Side-chain replacements in a minibinder against a Trichoderma DUF1330 protein

The surface covered by this minibinder, on a DUF1330 domain-containing protein from Trichoderma, comprised the target's N-terminal segment and the helical stretch after it, a loop rich in charged residues, and helices near the C-terminus. The 65-residue binder met it mainly with its second helix, supported by its third. All structures and binding effects described here were computed rather than measured, and may be mistaken.

Target sequence: MSAMSPFSELGVAEKAIRAILKTAAKDKPVYMLNLVRYREQAEYRLDDLPEIQALPPCSGWQAFHERYAPAFLKASEGTENEVLFYGKHMGILIGEAEDEWDDMILVKYRSADDFYEFITSEKYSLHAMPHRLAALQDKKWIVYEQNDV

Starting binder: DYEERIAALDPDDRAFFRLLYAASLRYFLGRLAGAKGESSMRPSDLTREDFREFWQRFLEEFFDN

Computed backbone of the complex, before any changes:
């Protein structure tokens, strides 16, 4: 069954995003930590837009690096979104096997409101998000604000 | 009864209700367009049955999540 919203589709509980929007300081940036694990083969939905349905089969890695990342950057034109870090896993120094993720992406948004508007925008949710959904076997998505130094 | 629950929303919850409604409708239209092999759809393109399905599911998600 299809989710009703982009956040629900991404696996975000409605209560979680509502709480962040309610409690976040209006003028403070938010930082989104993404930990991702790729599918071997990308799995696209049957009801994505025609131009996405027309794309050839690819790996999860290709869907993320070659399709999602460019679409994310295109959707981010004119915004203050910043990809602060995009890094490949090298190993675990302290932790368990379950802590292993393929890539880590840290994205800064000007505010929680800007984050919400971006994720729910058509340019992201219909044109970029399908590639992320197709690419990922598993993920973590965790919100931070900067500590005072 | 969702009608009474909507009427009873406090200002913060009403603001979020409107925000989520707009986002959900845009997303529903985009997904429906994809299912029909079209590049886009407007709210006026929805059949009565499609809108009834959207509205019921939206309310269930908002109130019964």
């Amino acid at each position: 069954m299809s989710a009703m919203s982009p956040f629900s589709e991404l696996g975000v509980a409605e209560k979680a995003i509502r709480a962040i929007l309610k409690t976040a300081a209006k003028d403070k940036p938010v930082y989104m930590l993404n930990l991702v694990r790729y599918r071997e083969q990308a799995e696209y939905r049957l009801d994505d837009l025609p131009e996405i349905q027309a794309l050839p089969p690819c790996s999860g890695w290709q869907a993320f690096h070659e399709r999602y990342a460019p679409a994310f950057l295109k959707a981010s034109e004119g915004t203050e979104n910043e990809v602060l870090f995009y890094g490949k896993h090298m190993g675990i120094l302290i932790g368990e096997a379950e802590d292993e993720w393929d890539d880590m992406i840290l994205v800064k948004y000007r505010s929680a409101d800007d984050f919400y508007e971006f994720i729910t925008s058509e340019k992201y949710s219909l044109h970029a998000m399908p590639h992320r959904l197709a690419a990922l076997q598993d993920k973590k998505w965790i919100v931070y604000e900067q500590n005072d130094v | 009864d969702y009608e009474e629950r909507i009427a009873a929303l406090d200002p913060d919850d009403r603001a979020f209700f409107r925000l989520l409604y707009a986002a959900s409708l845009r997303y529903f239209l985009g997904r429906l367009a994809g299912a029909k092999g079209e590049s886009s759809m407007r709210p006026s393109d929805l059949t009565r049955e499609d809108f009834r399905e959207f509205w019921q599911r939206f309310l269930e998600e908002f109130f019964d999540n």

Each variant was built on the best design so far, called the parent, and compared with it. Replacements always refer to the binder.

The first variant, G34R+E38D+S40D, was computed to be unfavorable. In the parent, the backbone of G34 in helix 2 hydrogen-bonded to target Q53, while binder loop residue E38 grazed target L49 and P50, and binder S40 made no lasting contact. The variant could not be placed reliably on the target, and no single replacement could be blamed.

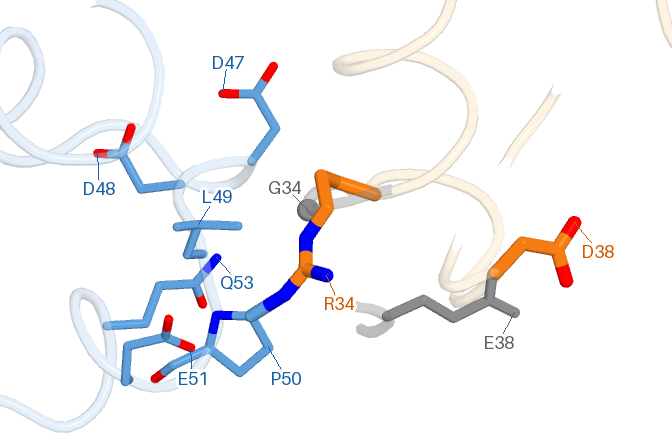
G34R and E38D near target D47, D48, L49, P50, E51 and Q53, with old side chains gray, new ones orange and target residues blue. The close-ups each come from a single predicted structure, whose polar contacts are dashed; the text follows the consensus of the predictions, so the two can differ.

Y27H had a large negative predicted effect. The tyrosine, in helix 2, had rested against target S5, P6, E9, S125, L126 and M129 and hydrogen-bonded to target E9 and R45. With histidine, no dependable binding arrangement emerged. The smaller ring probably could neither fill this site nor reach the same polar partners.

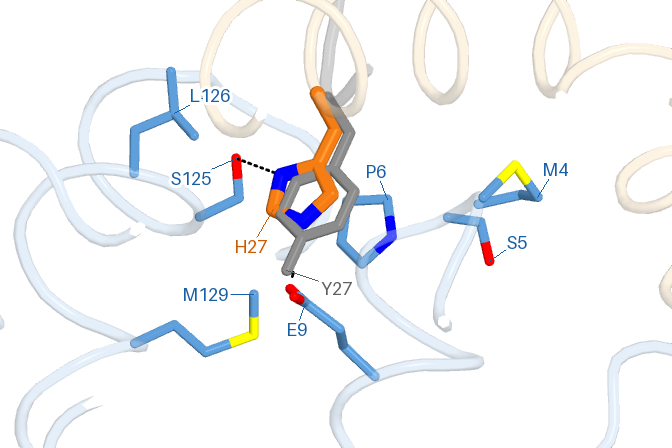
Y27H among target M4, S5, P6, E9, S125, L126 and M129.

F16I+L20Y+R31V, all in helix 2, was far inferior by the score. Binder F16 had lain against target R18 and L21, and binder L20 against target E14. Binder R31 had formed a salt bridge with target D47, despite sitting near the like-charged target R45. Valine cannot keep that bridge, but the variant's placement was uncertain and any of the replacements might have contributed.

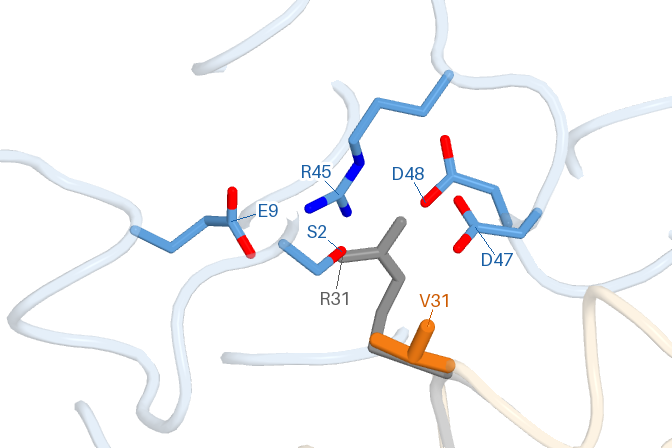
R31V, overlaid on the parent's pose, near target E9, R45, D47 and D48.

G34R alone was predicted to be deleterious. The backbone hydrogen bond to target Q53 gave way to contact with target L49 and a hydrogen bond to target H127. The binder also shifted, bringing its A23 against target Y116 and giving its R26 a new hydrogen bond to target T120. These gains apparently did not make up for the fit that glycine had allowed.

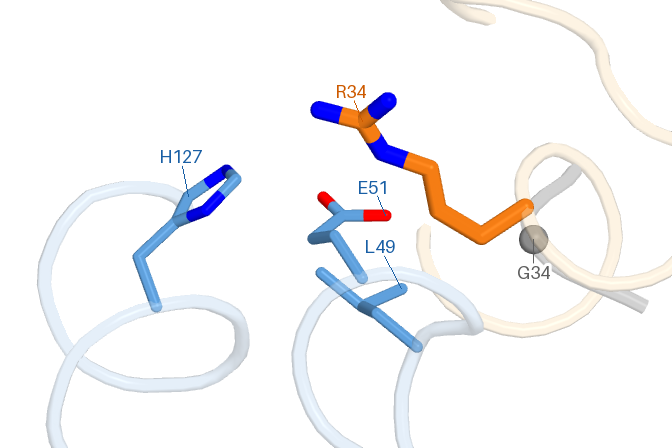
G34R near target L49, E51 and H127, with the parent overlaid on the new pose.

For Y27W+G37L, the predicted effect was strongly negative. Binder G37, in a loop, had only brushed target P50, whereas binder Y27 had been extensively engaged. Tryptophan is bulkier and lacks the hydroxyl, a plausible cause, although the complex was poorly defined and the leucine could not be ruled out.

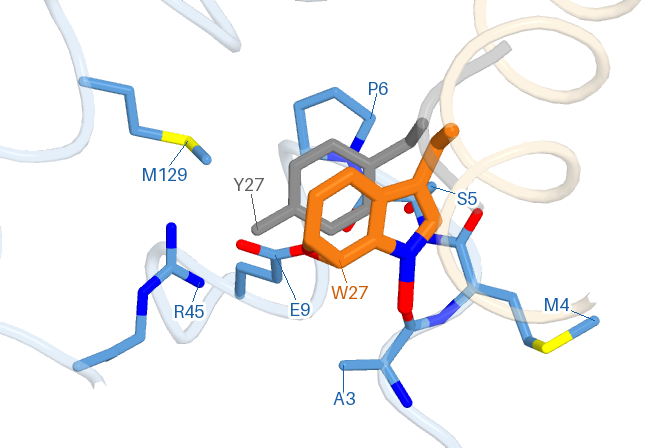
Y27W among target M4, S5, P6, E9, R45 and M129.

D13W+F16W+F54V was computed to be highly unfavorable. Binder D13 had been at the edge of contact with target R18 and K22, binder F16 had covered target R18 and L21, and binder F54, in helix 3, had leaned on target M4. No trustworthy complex was obtained. Crowding by the tryptophans, loss of an acid near basic residues and poorer cover of the methionine were all possible reasons.

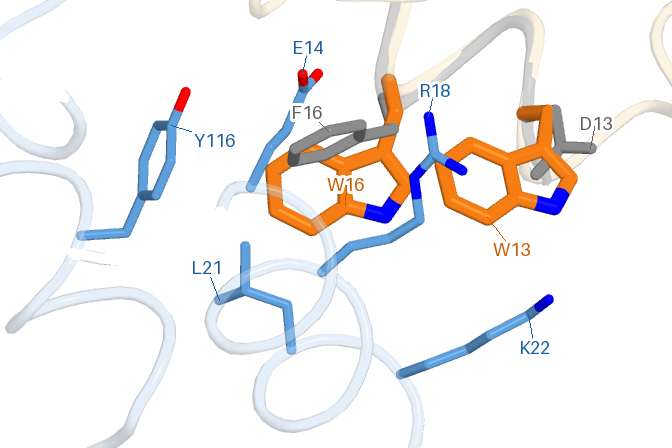
F16W and D13W, overlaid on the parent's pose, near target E14, R18, L21, K22 and Y116.

By the score, A23H+Y27R+F54W was much inferior. It enlarged the binder side chains facing target T120 and M4, and put a positive charge where the tyrosine had hydrogen-bonded to target R45. Repulsion there may have mattered, but the new contacts were too uncertain to tell.

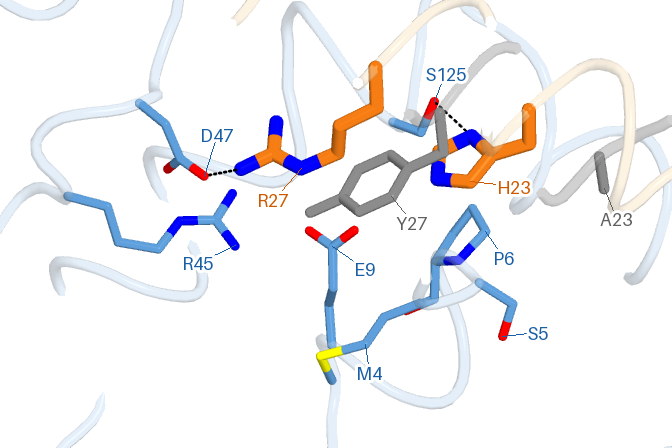
Y27R and A23H with target M4, S5, P6, E9, R45, D47 and S125.

G30V was predicted to be severely deleterious. This helix 2 glycine had only lightly touched target L49 and L126, yet valine left the binder without a convincing position. The helix probably passed too close to the target to admit a branched side chain, so sparse contacts need not mean spare room.

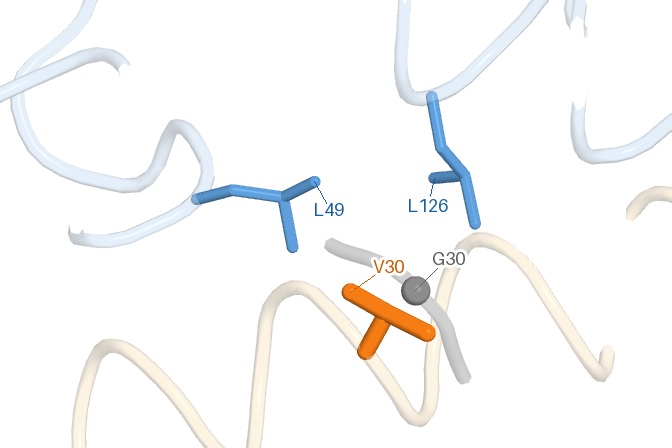
G30V beside target L49 and L126.

S24M+R31N+G37M had a strongly negative predicted effect. It removed both the serine that had hydrogen-bonded to the backbone of target M4 and the arginine that had paired with target D47, and added bulk near target P50. The binding mode was unresolved, and these contributions could not be separated.

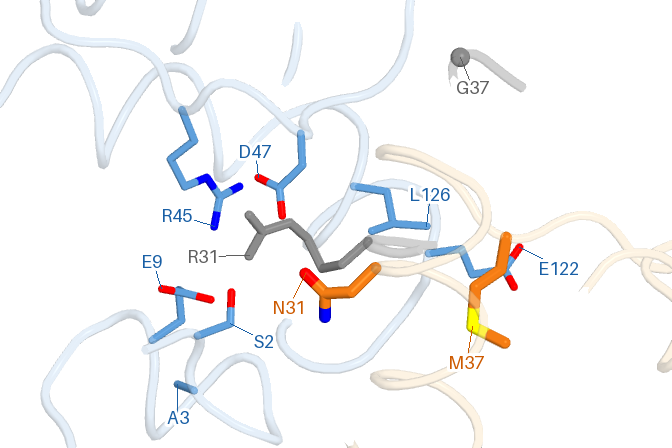
R31N and G37M, overlaid on the parent's pose, with target E9, R45, D47, E122 and L126.

R18E+L19R+A23H was predicted to be beneficial and became the parent. Binder L19 had simply rested on target Y116. Arginine kept that contact, lay along target E117 and formed salt bridges with target D113 and E117, as suits a long side chain with a charged tip. Binder H23 retained the alanine's contact with target T120, reached target Y116 and hydrogen-bonded to target E117 and T120.

Elsewhere in helix 2, binder D13 gained a salt bridge with target K22, and binder F16 reached target Y116. Binder position 18 made no stable contact before or after, so the benefit probably came from L19R, A23H or both, though neither was tested alone.

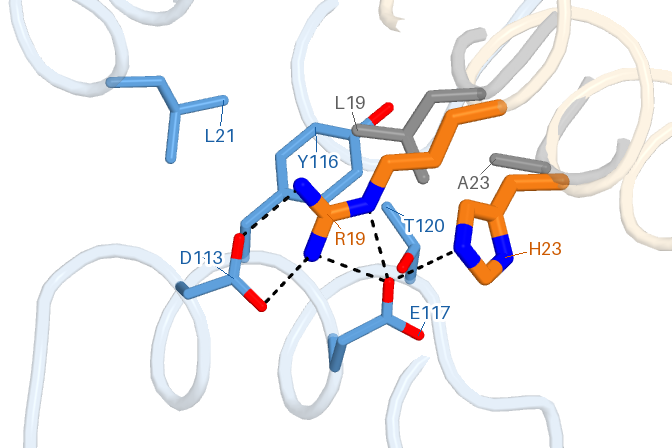
L19R and A23H with target L21, D113, Y116, E117 and T120.

Against this new parent, G34Y+F54D was computed to be very unfavorable. A large ring replaced the glycine beside target Q53, and a carboxylate replaced the hydrophobic partner of target M4. Either could have spoiled the fit, and no reliable arrangement was found.

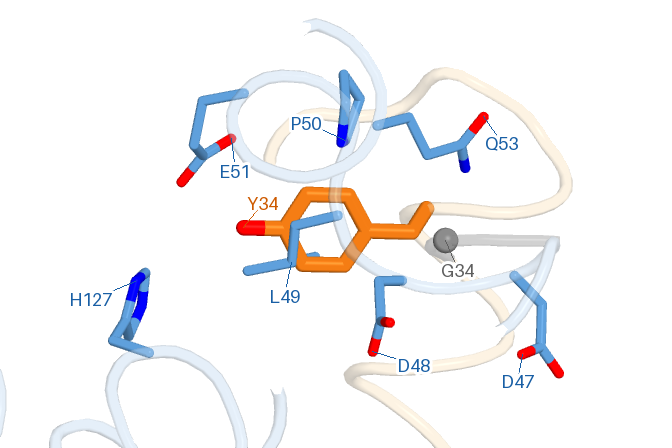
G34Y, overlaid on the parent's pose, near target D47, L49, P50, Q53 and H127.

D50E was predicted to be about neutral and was not kept. Neither acid at this helix 3 position made a persistent contact with the target, and the charge stayed the same.

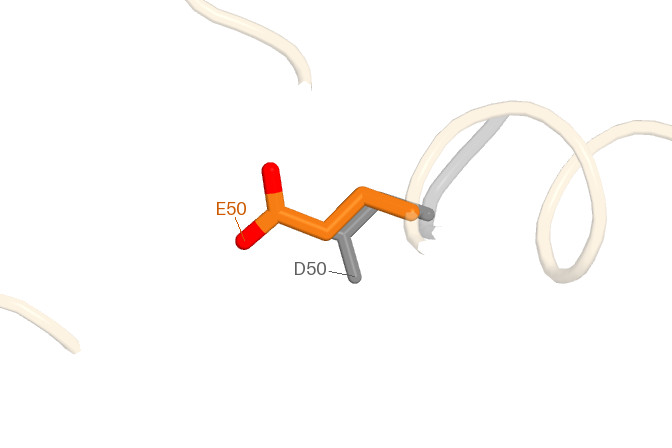
D50E, with no target residue close enough to be drawn.

L20A+L29A was superior by the score and was carried forward. Binder L20 had pressed against target E14, whereas alanine only skimmed target E14 and Y116. Binder position 29, also in helix 2, had no regular target contact in either form. Binder R31 gained a salt bridge with target D48, along with packing against target D47 and a hydrogen bond to its backbone, while binder Y27 lost its packing against target E9. Trimming a hydrophobic side chain beside an acid may have let the helix settle better, but the two replacements were not separated.

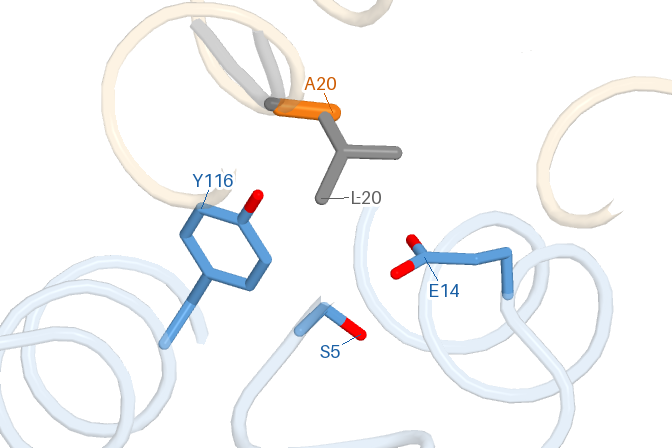
L20A near target S5, E14 and Y116.

The predicted effect of G34R+N65Q was large and negative. Binder R34 lay against target D47 and hydrogen-bonded to its backbone, and the bond to target Q53 disappeared. Binder R31 lost its own hydrogen bond to the D47 backbone, and binder Y27 came away from target S125 and L126. At the binder's C-terminus, glutamine loosened the contact with target A13. New contacts from binder D10, Y27 and F62 to target K22, M4 and R18, respectively, seemed insufficient to compensate.

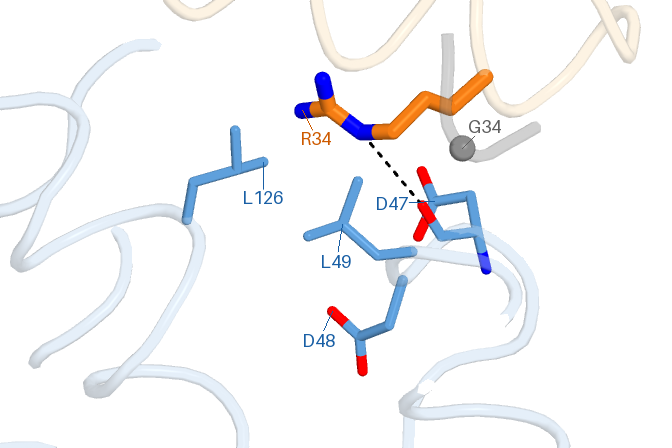
G34R with target D47, D48, L49 and L126.

D13Y+R19I+Y27A was predicted to be highly deleterious. It removed the charges that had paired with target K22, D113 and E117, together with the ring that had nestled among target P6, L126 and M129. The resulting complex was ill-defined, consistent with the loss of several anchors at once.

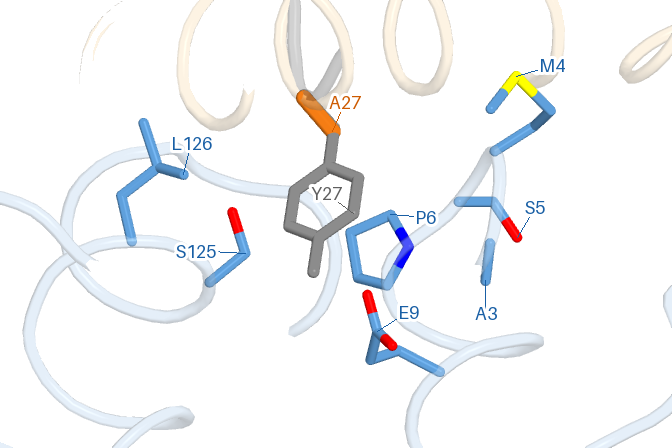
Y27A, overlaid on the parent's pose, among target M4, S5, P6, E9, S125 and L126.

E38M+S39Y+F54Y was roughly level by the score, so the parent stayed. In the binder's loop, M38 remained as peripheral as the glutamate, while Y39 turned a glancing contact with target P50 into packing. Binder Y54 covered target M4 as phenylalanine had. Binder R26 gained contact with target E122, but binder S24 lost its hydrogen bond to the target M4 backbone, so gains and losses may have cancelled.

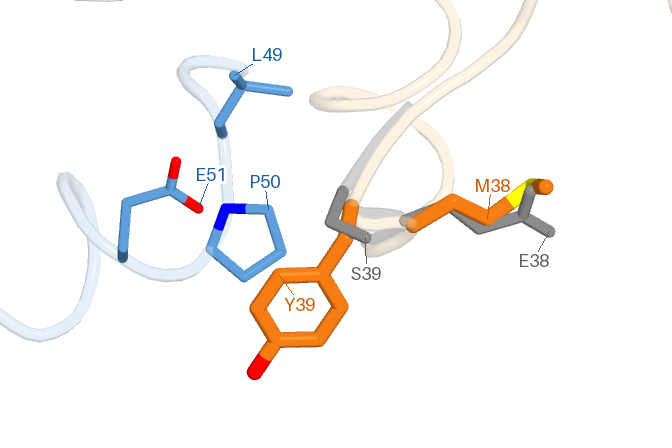
S39Y and E38M beside target L49, P50 and E51.

R57G was computed to be favorable and was retained. The arginine, in helix 3, had hydrogen-bonded to the backbone of target M1 and S2 and rested on target M4. Glycine scarcely reached target M4, and the hydrogen bond from binder S24 to that residue was also lost. The contacts did not explain this gain.

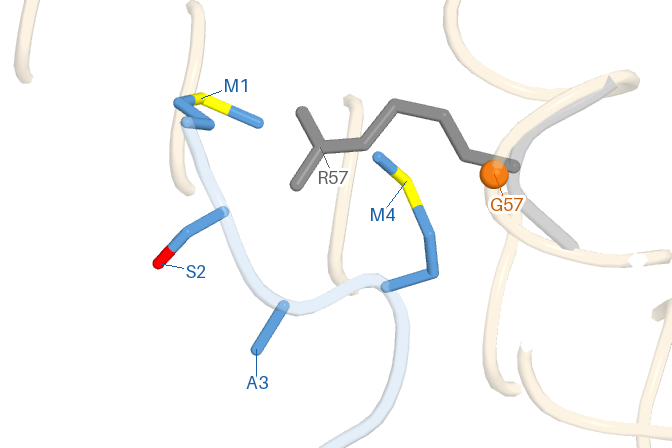
R57G near target M1, S2, A3 and M4.

The best design overall carried R18E+L19R+L20A+A23H+L29A+R57G. It was far superior to the starting binder by the score, and its interface was predicted with confidence.

Final binder: DYEERIAALDPDDRAFFERAYAHSLRYFAGRLAGAKGESSMRPSDLTREDFREFWQGFLEEFFDN

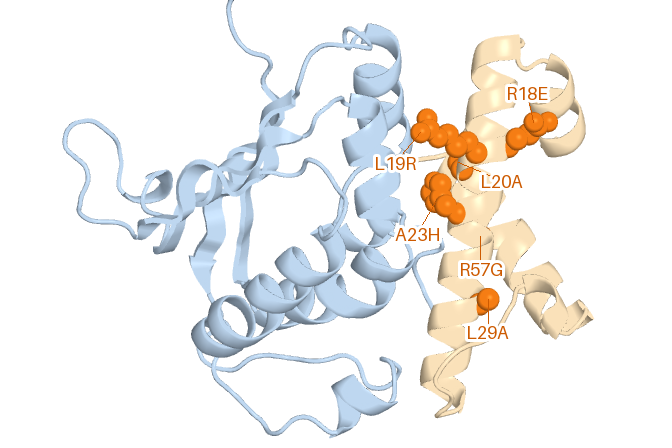
The whole final complex, with the target pale blue, the binder pale orange and side chains that differ from the start as orange spheres.

Taken together, the predictions favored an interface carried by binder helix 2, with tyrosine at position 27 to fill the site around target P6, L126 and M129 and hydrogen-bond to target E9 and R45. Complementary charges flanked it: binder R31 faced target E9, D47 and D48, binder R19 faced target D113 and E117, and binder D13 faced target R18 and K22. The rings of binder F16 and H23 lay against target Y116, while binder F28 and E61 covered target M4. Of these positions, only 27 was tested by a single replacement.

The predictions also favored small residues in several places: glycine at binder positions 30, 34 and 57, and alanines, as a pair, at 20 and 29. They argued against replacing Y27 or adding bulk at G30 or G34 and, less directly, against removing the binder's salt-bridging side chains.